Researcher: The antibody Fv covers a mostly helical surface of a Fic family protein from Holdemanella, where aromatic side chains lie among charged ones.

Target: MINPFKTTKPADVETELDALLEKFQNKGVLSFEDIVEFHVCFERIHPFGDGNGRTGRMILFKQCLQNSHIPFVLLDRDRAFYLRGLKEWDFERNYLIDTLLTQQDIYASVCEQFDIFKDFGQKELSKNKIVDKND

Starting Fv: VH: QVQLQQPGAELVQPGTSVRLSCKASGYTYRSSSVHWVKQRPGQGLEWIGEILTRGGYTNYNEKFKTKATLTVDKSSSTAYMQLSSLTSEDSAVYYCTRKNPKDPEKYYWGQGTLVTVSA VL: DIQMTQSPASLSASVGETVTITCRASGNIKSRLAWYQQKQGKSPQLLVYNADELADGVPSRFSGSESGTQYSLKINSLQPEDFGSYYCQHVYKNVRTFGSGTKLELK

Predicted structure:
Amino acid sequence: MINPFKTTKPADVETELDALLEKFQNKGVLSFEDIVEFHVCFERIHPFGDGNGRTGRMILFKQCLQNSHIPFVLLDRDRAFYLRGLKEWDFERNYLIDTLLTQQDIYASVCEQFDIFKDFGQKELSKNKIVDKND
Amino acid sequence: QVQLQQPGAELVQPGTSVRLSCKASGYTYRSSSVHWVKQRPGQGLEWIGEILTRGGYTNYNEKFKTKATLTVDKSSSTAYMQLSSLTSEDSAVYYCTRKNPKDPEKYYWGQGTLVTVSA
Amino acid sequence: DIQMTQSPASLSASVGETVTITCRASGNIKSRLAWYQQKQGKSPQLLVYNADELADGVPSRFSGSESGTQYSLKINSLQPEDFGSYYCQHVYKNVRTFGSGTKLELK
Repeated sequence: MINPFKTTKPADVETELDALLEKFQNKGVLSFEDIVEFHVCFERIHPFGDGNGRTGRMILFKQCLQNSHIPFVLLDRDRAFYLRGLKEWDFERNYLIDTLLTQQDIYASVCEQFDIFKDFGQKELSKNKIVDKND
Repeated sequence: QVQLQQPGAELVQPGTSVRLSCKASGYTYRSSSVHWVKQRPGQGLEWIGEILTRGGYTNYNEKFKTKATLTVDKSSSTAYMQLSSLTSEDSAVYYCTRKNPKDPEKYYWGQGTLVTVSA
Repeated sequence: DIQMTQSPASLSASVGETVTITCRASGNIKSRLAWYQQKQGKSPQLLVYNADELADGVPSRFSGSESGTQYSLKINSLQPEDFGSYYCQHVYKNVRTFGSGTKLELK
């Protein structure tokens, strides 16, 4: 497991994790950016001795499903961009968001190829379209 | 090789709006944010804002929040910036830039659009 | 928010001289500083990123350095093509800030 940034001190982990959970529990329906922010905060807290990356990505996948976003998995070939995105979050958060949106597009494309979304209609795929009228 | 195409010049009247375009060839769905930069004649560079072509997320320089509106048309690989309520202070060259999809430390720059606001 | 103070605003020098341009950040930017060159009538071109990493194709006479919150661009043995304007730039919380610029002119 590679963590490209400094993590929470062991003594502070429980307090910071509780605060993280409360913050996002109070938001109602999470946007994609909210879910990514949770993921970054989780990885910075680093609450487990092992498996934080896998656990964090599993939570990310589940949060997408719970909030009506198409989920995704991180491809090995994009791991360097993902780790760089985690490192740059305080400077350029769109670095990570771009990387994860790309994984989402790949996942959606695979799902379309096997007709996974056909019975649930185009709504899920259209939620991932670029919205060109922000503001 | 990615190329960013911008119109060379726009002549506009005060109080009106103008929409500037930035079209990329070789656009990928791994795509990056598009940034807009203002440079008045003989002056330095000012960052206006960015829009993420996937998902439409925007970040603006506070100075430009009410002046500029960023949008994107993914189907044509074109980013747009609308400048509203034009004044002489808006006369400038406006550059667009996009992150190189193969080298995230590098950006492609358009050649700039010269906007001239004249009565 | 992080402010950048670039100096000098202008600089006259002869071919063959060595010059240094500086940017001071108001806080810790963790080496996230780039240097751009802009020749008259052209778009900016990246010279240095991450404070001291030379972009591909940039001559080795250019170098970047960092000391605390001060960042420097050094140009050894100036060439005729080096005259123009230079800008530092950083990003923090998705906000990009350019320095005010340094105009490097032939003496």

Modeller: Numbering runs sequentially along each chain, without an antibody scheme. Every structure, and every gain, loss or lack of effect, is computed rather than measured.

Researcher: What does light-chain p.Lys93Ile do in CDR-L3? The lysine shares a backbone hydrogen bond with target Phe91.

Modeller: Predicted binding is sharply reduced, and no reliable pose emerges. A backbone contact alone does not explain this, though branched isoleucine may distort the loop.

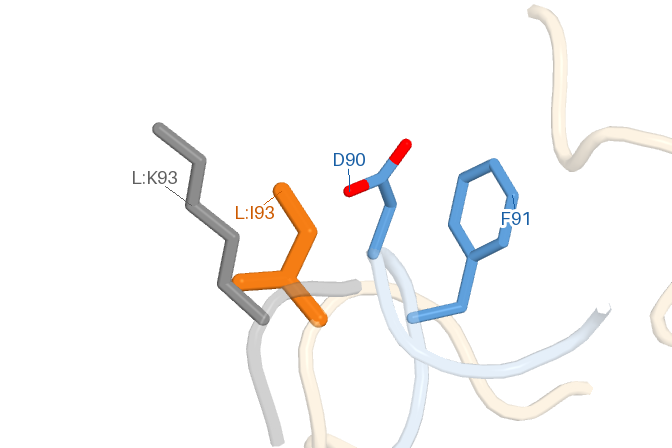
Light-chain p.Lys93Ile beside target Asp90 and Phe91, with the old side chain gray, the new one orange and target residues blue. Dashes in these pictures mark polar contacts in a single prediction; the description keeps to bonds found in a majority of the models.

Researcher: And heavy-chain p.Thr53Val, at a CDR-H2 position with no consistent target contact?

Modeller: Predicted binding is essentially unchanged. Valine finds no lasting partner either, although heavy-chain Ser33 gains a hydrogen bond to target Asn94. Threonine stays.

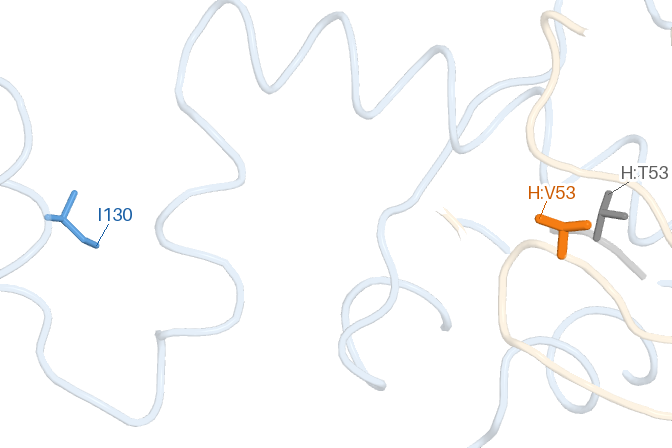
Heavy-chain p.Thr53Val with target Ile130.

Researcher: Heavy-chain p.Arg54Gln replaces its neighbour, which touches target Leu101, hydrogen-bonds to Gln104 and forms a salt bridge with Asp105. What follows?

Modeller: Predicted binding is reduced. The pose shifts, and glutamine keeps target Leu101 and Gln104 but loses Asp105, suggesting that this acid benefits from a positive partner. The starting Fv remains the current lead.

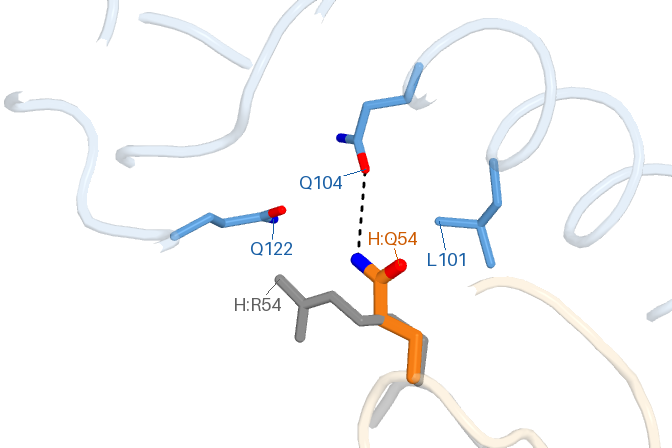
Heavy-chain p.Arg54Gln with target Leu101, Gln104 and Gln122, the old binder overlaid on the new pose.

Researcher: What about heavy-chain p.Tyr29Ile + heavy-chain p.Glu50Phe + light-chain p.Asn94Arg? The CDR-H1 tyrosine touches target Thr102, the CDR-H2 glutamate hydrogen-bonds to target Asn94, and the CDR-L3 asparagine bonds to the backbone of target Phe91 and Arg93.

Modeller: Predicted binding is greatly reduced, and this candidate cannot be placed with confidence. Enlarging two hydrogen-bonding residues may spoil the fit, but no single mutation can be blamed.

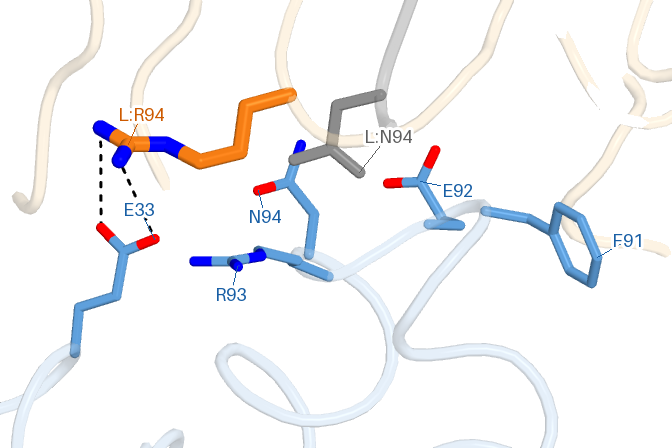
Light-chain p.Asn94Arg with target Glu33 and Phe91 through Asn94.

Researcher: Consider heavy-chain p.Lys102Arg + light-chain p.Lys30Glu + light-chain p.Arg96Tyr. The first lysine, in CDR-H3, has no stable contact; the second, in CDR-L1, touches target Phe91; the CDR-L3 arginine pairs with target Glu92.

Modeller: Predicted binding is greatly improved, making this the current lead. In a shifted pose, heavy-chain Arg102 lies against target Phe81, Tyr95 and Thr99, with a salt bridge to Asp98 and a hydrogen bond to Thr102. Light-chain Glu30 still touches target Phe91, while light-chain Tyr96 rests against target Glu92 and hydrogen-bonds to it. Arginine's broad, charged tip plausibly suits that aromatic and acidic patch, but the credit belongs to the combination.

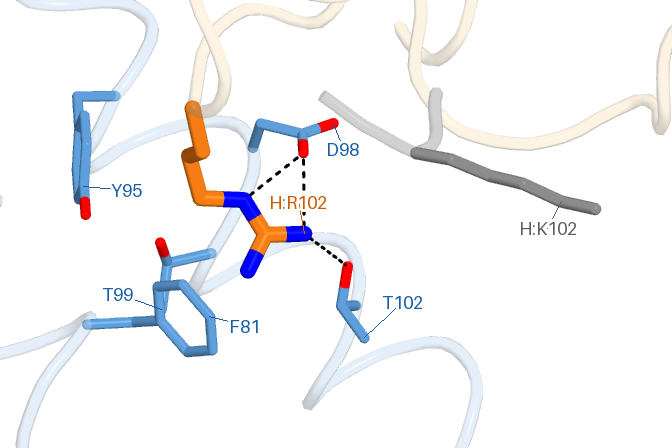
Heavy-chain p.Lys102Arg with target Phe81, Tyr95, Asp98, Thr99 and Thr102, the old binder overlaid on the new pose.

Researcher: How does light-chain p.Glu30Trp + p.Tyr92Gly + p.Tyr96Arg fare? The first two positions touch target Phe91, and the third bonds to target Glu92.

Modeller: It is set aside, with reduced predicted binding. Tryptophan keeps target Phe91, glycine only grazes it, and arginine restores the Glu92 salt bridge. Light-chain Asn94 loses its backbone bond to target Phe91, so CDR-L3 may be loosened, though the responsible mutation is uncertain.

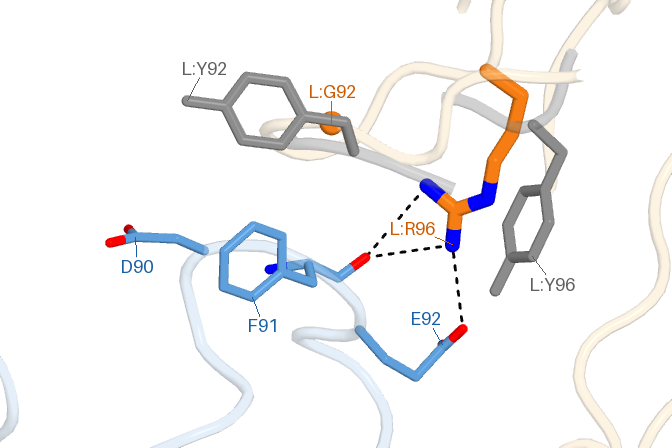
Light-chain p.Tyr92Gly + p.Tyr96Arg with target Asp90, Phe91 and Glu92.

Researcher: And heavy-chain p.Pro101Leu? This CDR-H3 proline sits against target Asn94 and Asp98.

Modeller: Predicted binding is improved, and the mutation joins the current lead. Leucine contacts target Tyr95 and Asp98, and its backbone hydrogen-bonds to target Arg84. Heavy-chain Lys99 gains a bond to target Tyr95, while heavy-chain Arg102 trades target Asp98 for Asp78. Removing proline's ring may let the loop settle more favorably.

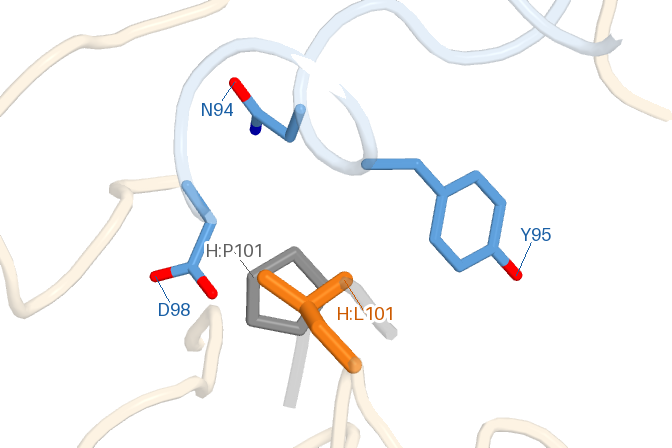
Heavy-chain p.Pro101Leu with target Asn94, Tyr95 and Asp98.

Researcher: What about heavy-chain p.Leu52Tyr, where CDR-H2 meets target Asn94, Ile97 and Asp98?

Modeller: That reduces predicted binding. Tyrosine hydrogen-bonds to target Asp98 and reaches target Leu101, but heavy-chain Glu50 and Lys99 lose their bonds to target Asn94 and Tyr95. The larger ring probably disturbs the surrounding fit.

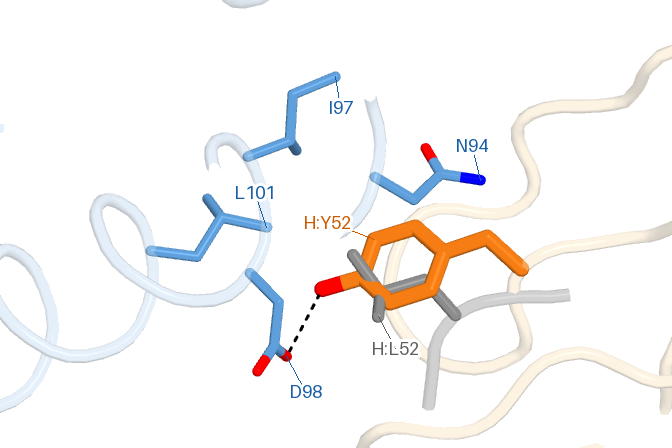
Heavy-chain p.Leu52Tyr with target Asn94, Ile97, Asp98 and Leu101.

Researcher: Light-chain p.Glu30Val removes a charge resting against target Phe91. What happens?

Modeller: Predicted binding stays about level. Valine touches the same ring, so the negative charge appears dispensable. The current lead keeps glutamate.

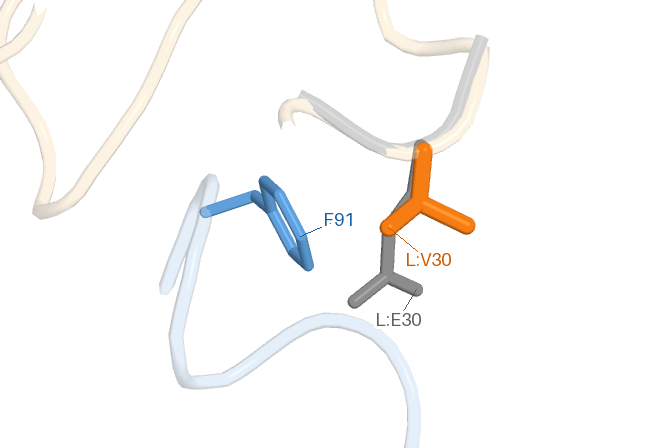
Light-chain p.Glu30Val with target Phe91.

Researcher: Take heavy-chain p.Gly55Ile + heavy-chain p.Tyr57Lys + light-chain p.Asn94Trp. In CDR-H2, glycine skims target Leu101, and tyrosine contacts target Glu33 and Leu101; the asparagine bonds to the backbone of target Phe91 and Arg93.

Modeller: Predicted binding is reduced. Isoleucine meets target Leu101, lysine pairs with target Glu33, and tryptophan keeps the backbone bond to target Phe91 but loses the bond to Arg93. That loss may outweigh the gains, but the mutations cannot be separated.

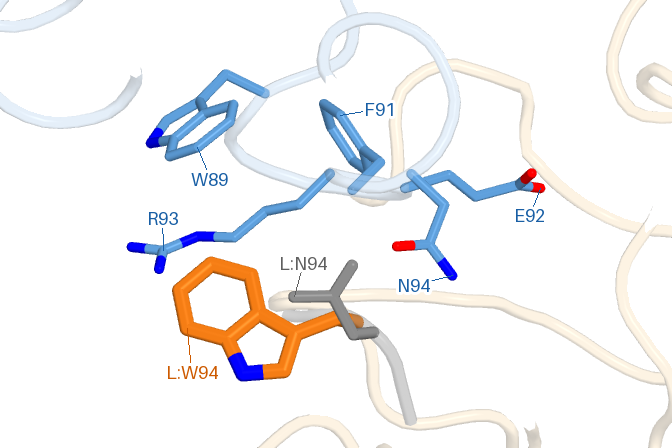
Light-chain p.Asn94Trp with target Trp89 and Phe91 through Asn94.

Researcher: And heavy-chain p.Tyr29Ser + heavy-chain p.Arg54Gln + light-chain p.Tyr92Ala? The first tyrosine now lacks a regular partner, the arginine forms salt bridges with target Asp98 and Asp105, and the other tyrosine touches target Phe91.

Modeller: Predicted binding is roughly unchanged, and none is kept. Serine stays unengaged, glutamine hydrogen-bonds to target Asp98 and Thr102, and alanine scarcely reaches target Phe91. Heavy-chain Arg30 takes over the salt bridge to target Asp105, perhaps explaining why glutamine is tolerated this time.

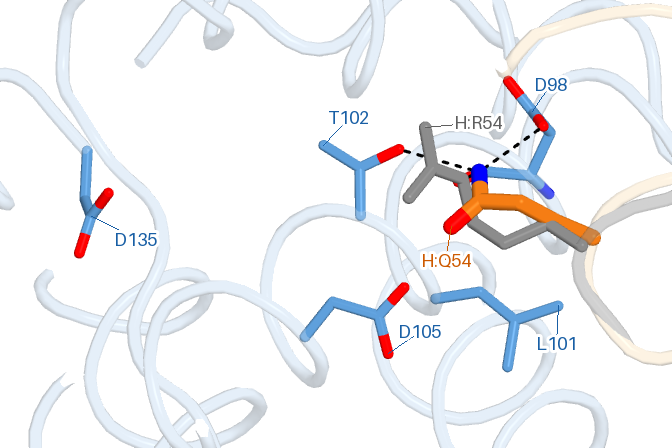
Heavy-chain p.Arg54Gln with target Asp98, Leu101, Thr102, Asp105 and Asp135.

Researcher: What does light-chain p.Tyr96His do, given tyrosine's hydrogen bond to target Glu92?

Modeller: It leaves predicted binding much the same. Histidine touches target Glu92 without that bond, suggesting the bond is not essential. Tyrosine stays.

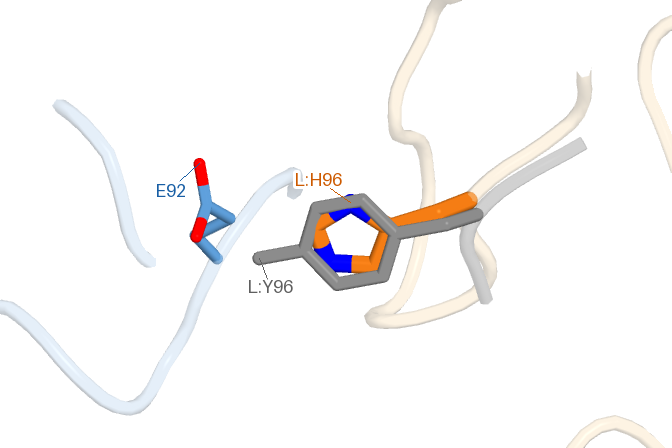
Light-chain p.Tyr96His with target Glu92.

Researcher: And light-chain p.Tyr92Gln, replacing a ring that leans on target Phe91?

Modeller: Predicted binding hardly moves, so the current lead stands. Glutamine preserves the contact, which apparently needs no aromatic ring.

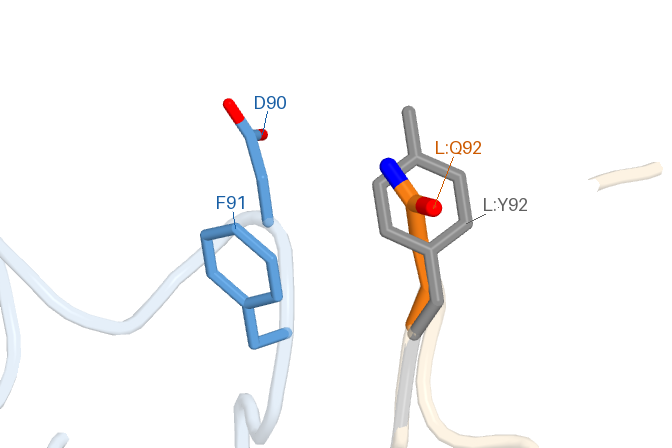
Light-chain p.Tyr92Gln with target Asp90 and Phe91.

Researcher: How about heavy-chain p.Leu52Phe, at the leucine touching target Asn94, Ile97 and Asp98?

Modeller: This candidate has reduced predicted binding. Phenylalanine keeps those contacts and adds target Leu101, yet heavy-chain Glu50 and Lys99 again lose their hydrogen bonds. Since tyrosine behaves similarly, ring bulk is a likelier cause than the hydroxyl.

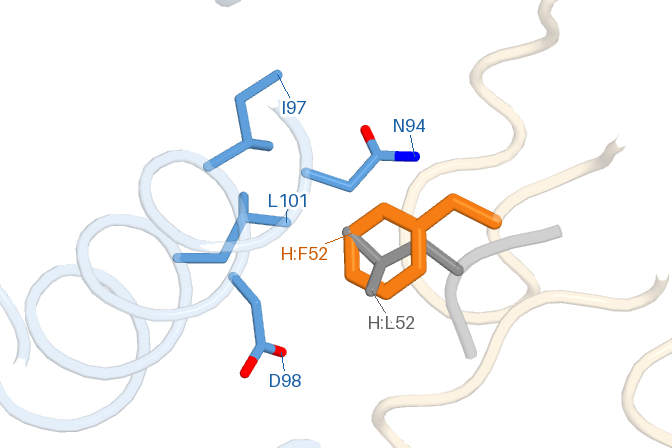
Heavy-chain p.Leu52Phe with target Asn94, Ile97, Asp98 and Leu101.

Researcher: Heavy-chain p.Pro104Asp replaces a CDR-H3 proline lying against target Tyr95. With what effect?

Modeller: Predicted binding is about unchanged, and proline stays. Aspartate forms a salt bridge with target Arg84 and a hydrogen bond to Tyr95, perhaps only repaying the cost of shedding water from its charge.

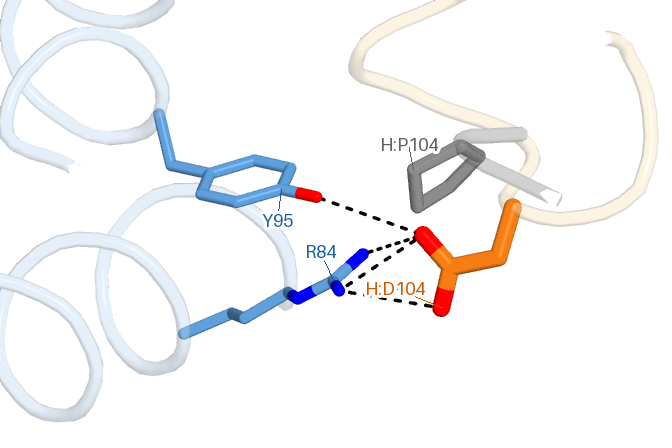
Heavy-chain p.Pro104Asp with target Arg84 and Tyr95.

Researcher: And heavy-chain p.Tyr57Phe, where tyrosine contacts target Glu33 and Leu101?

Modeller: There is no appreciable change in predicted binding. Phenylalanine covers target Phe32, Glu33, Ile97 and Leu101, so the hydroxyl seems optional. The mutation is not carried forward.

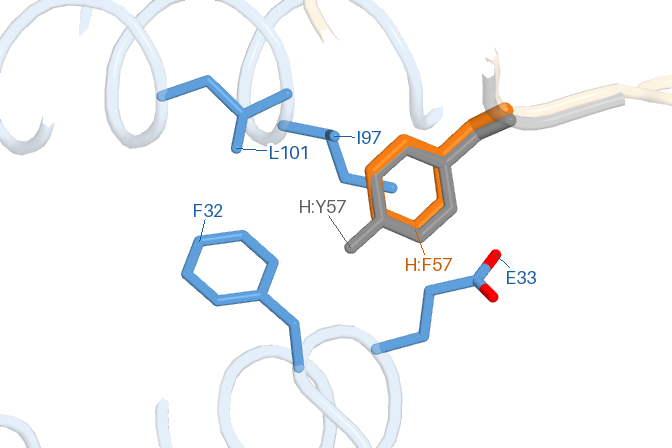
Heavy-chain p.Tyr57Phe with target Phe32, Glu33, Ile97 and Leu101.

Researcher: Which candidate is best overall?

Modeller: The one with heavy-chain p.Pro101Leu + p.Lys102Arg and light-chain p.Lys30Glu + p.Arg96Tyr. Its predicted binding is greatly improved over the start, and its interface is modelled with confidence.

Final Fv: VH: QVQLQQPGAELVQPGTSVRLSCKASGYTYRSSSVHWVKQRPGQGLEWIGEILTRGGYTNYNEKFKTKATLTVDKSSSTAYMQLSSLTSEDSAVYYCTRKNLRDPEKYYWGQGTLVTVSA VL: DIQMTQSPASLSASVGETVTITCRASGNIESRLAWYQQKQGKSPQLLVYNADELADGVPSRFSGSESGTQYSLKINSLQPEDFGSYYCQHVYKNVYTFGSGTKLELK

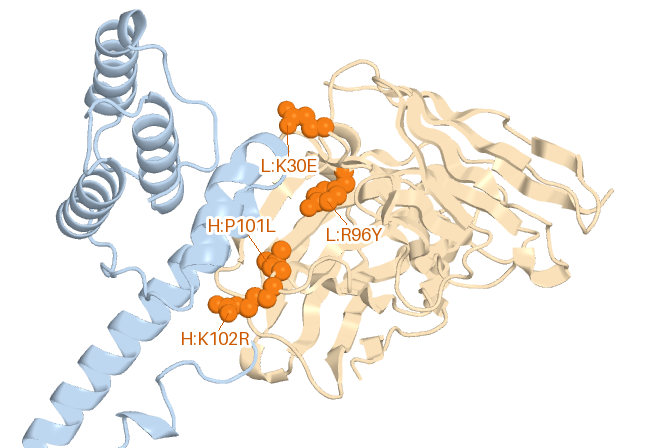
The whole final complex, with the target pale blue, the binder pale orange and side chains that differ from the start as orange spheres.

Researcher: What does this target want from a binder?

Modeller: The predictions favor a light chain that surrounds target Phe91 and bonds to the nearby backbone through light-chain Lys93 and Asn94, with light-chain Arg32 pairing with target Glu88. Light-chain position 30 accepts glutamate or valine, 92 tyrosine or glutamine, and 96 tyrosine or histidine.

They also favor positive partners for the target's acids: heavy-chain Arg54 for target Asp98 and Asp105, heavy-chain Lys99 for target Glu92, and heavy-chain Arg102 for target Asp78. Leucines suit heavy-chain positions 52 and 101, alongside tyrosine or phenylalanine at 57.

They argue against aromatic bulk at heavy-chain 52, isoleucine at light-chain 93 and, less certainly, large residues at light-chain 94. Added contacts are not expected to help when they cost the existing hydrogen bonds to target Arg93, Asn94 and Tyr95.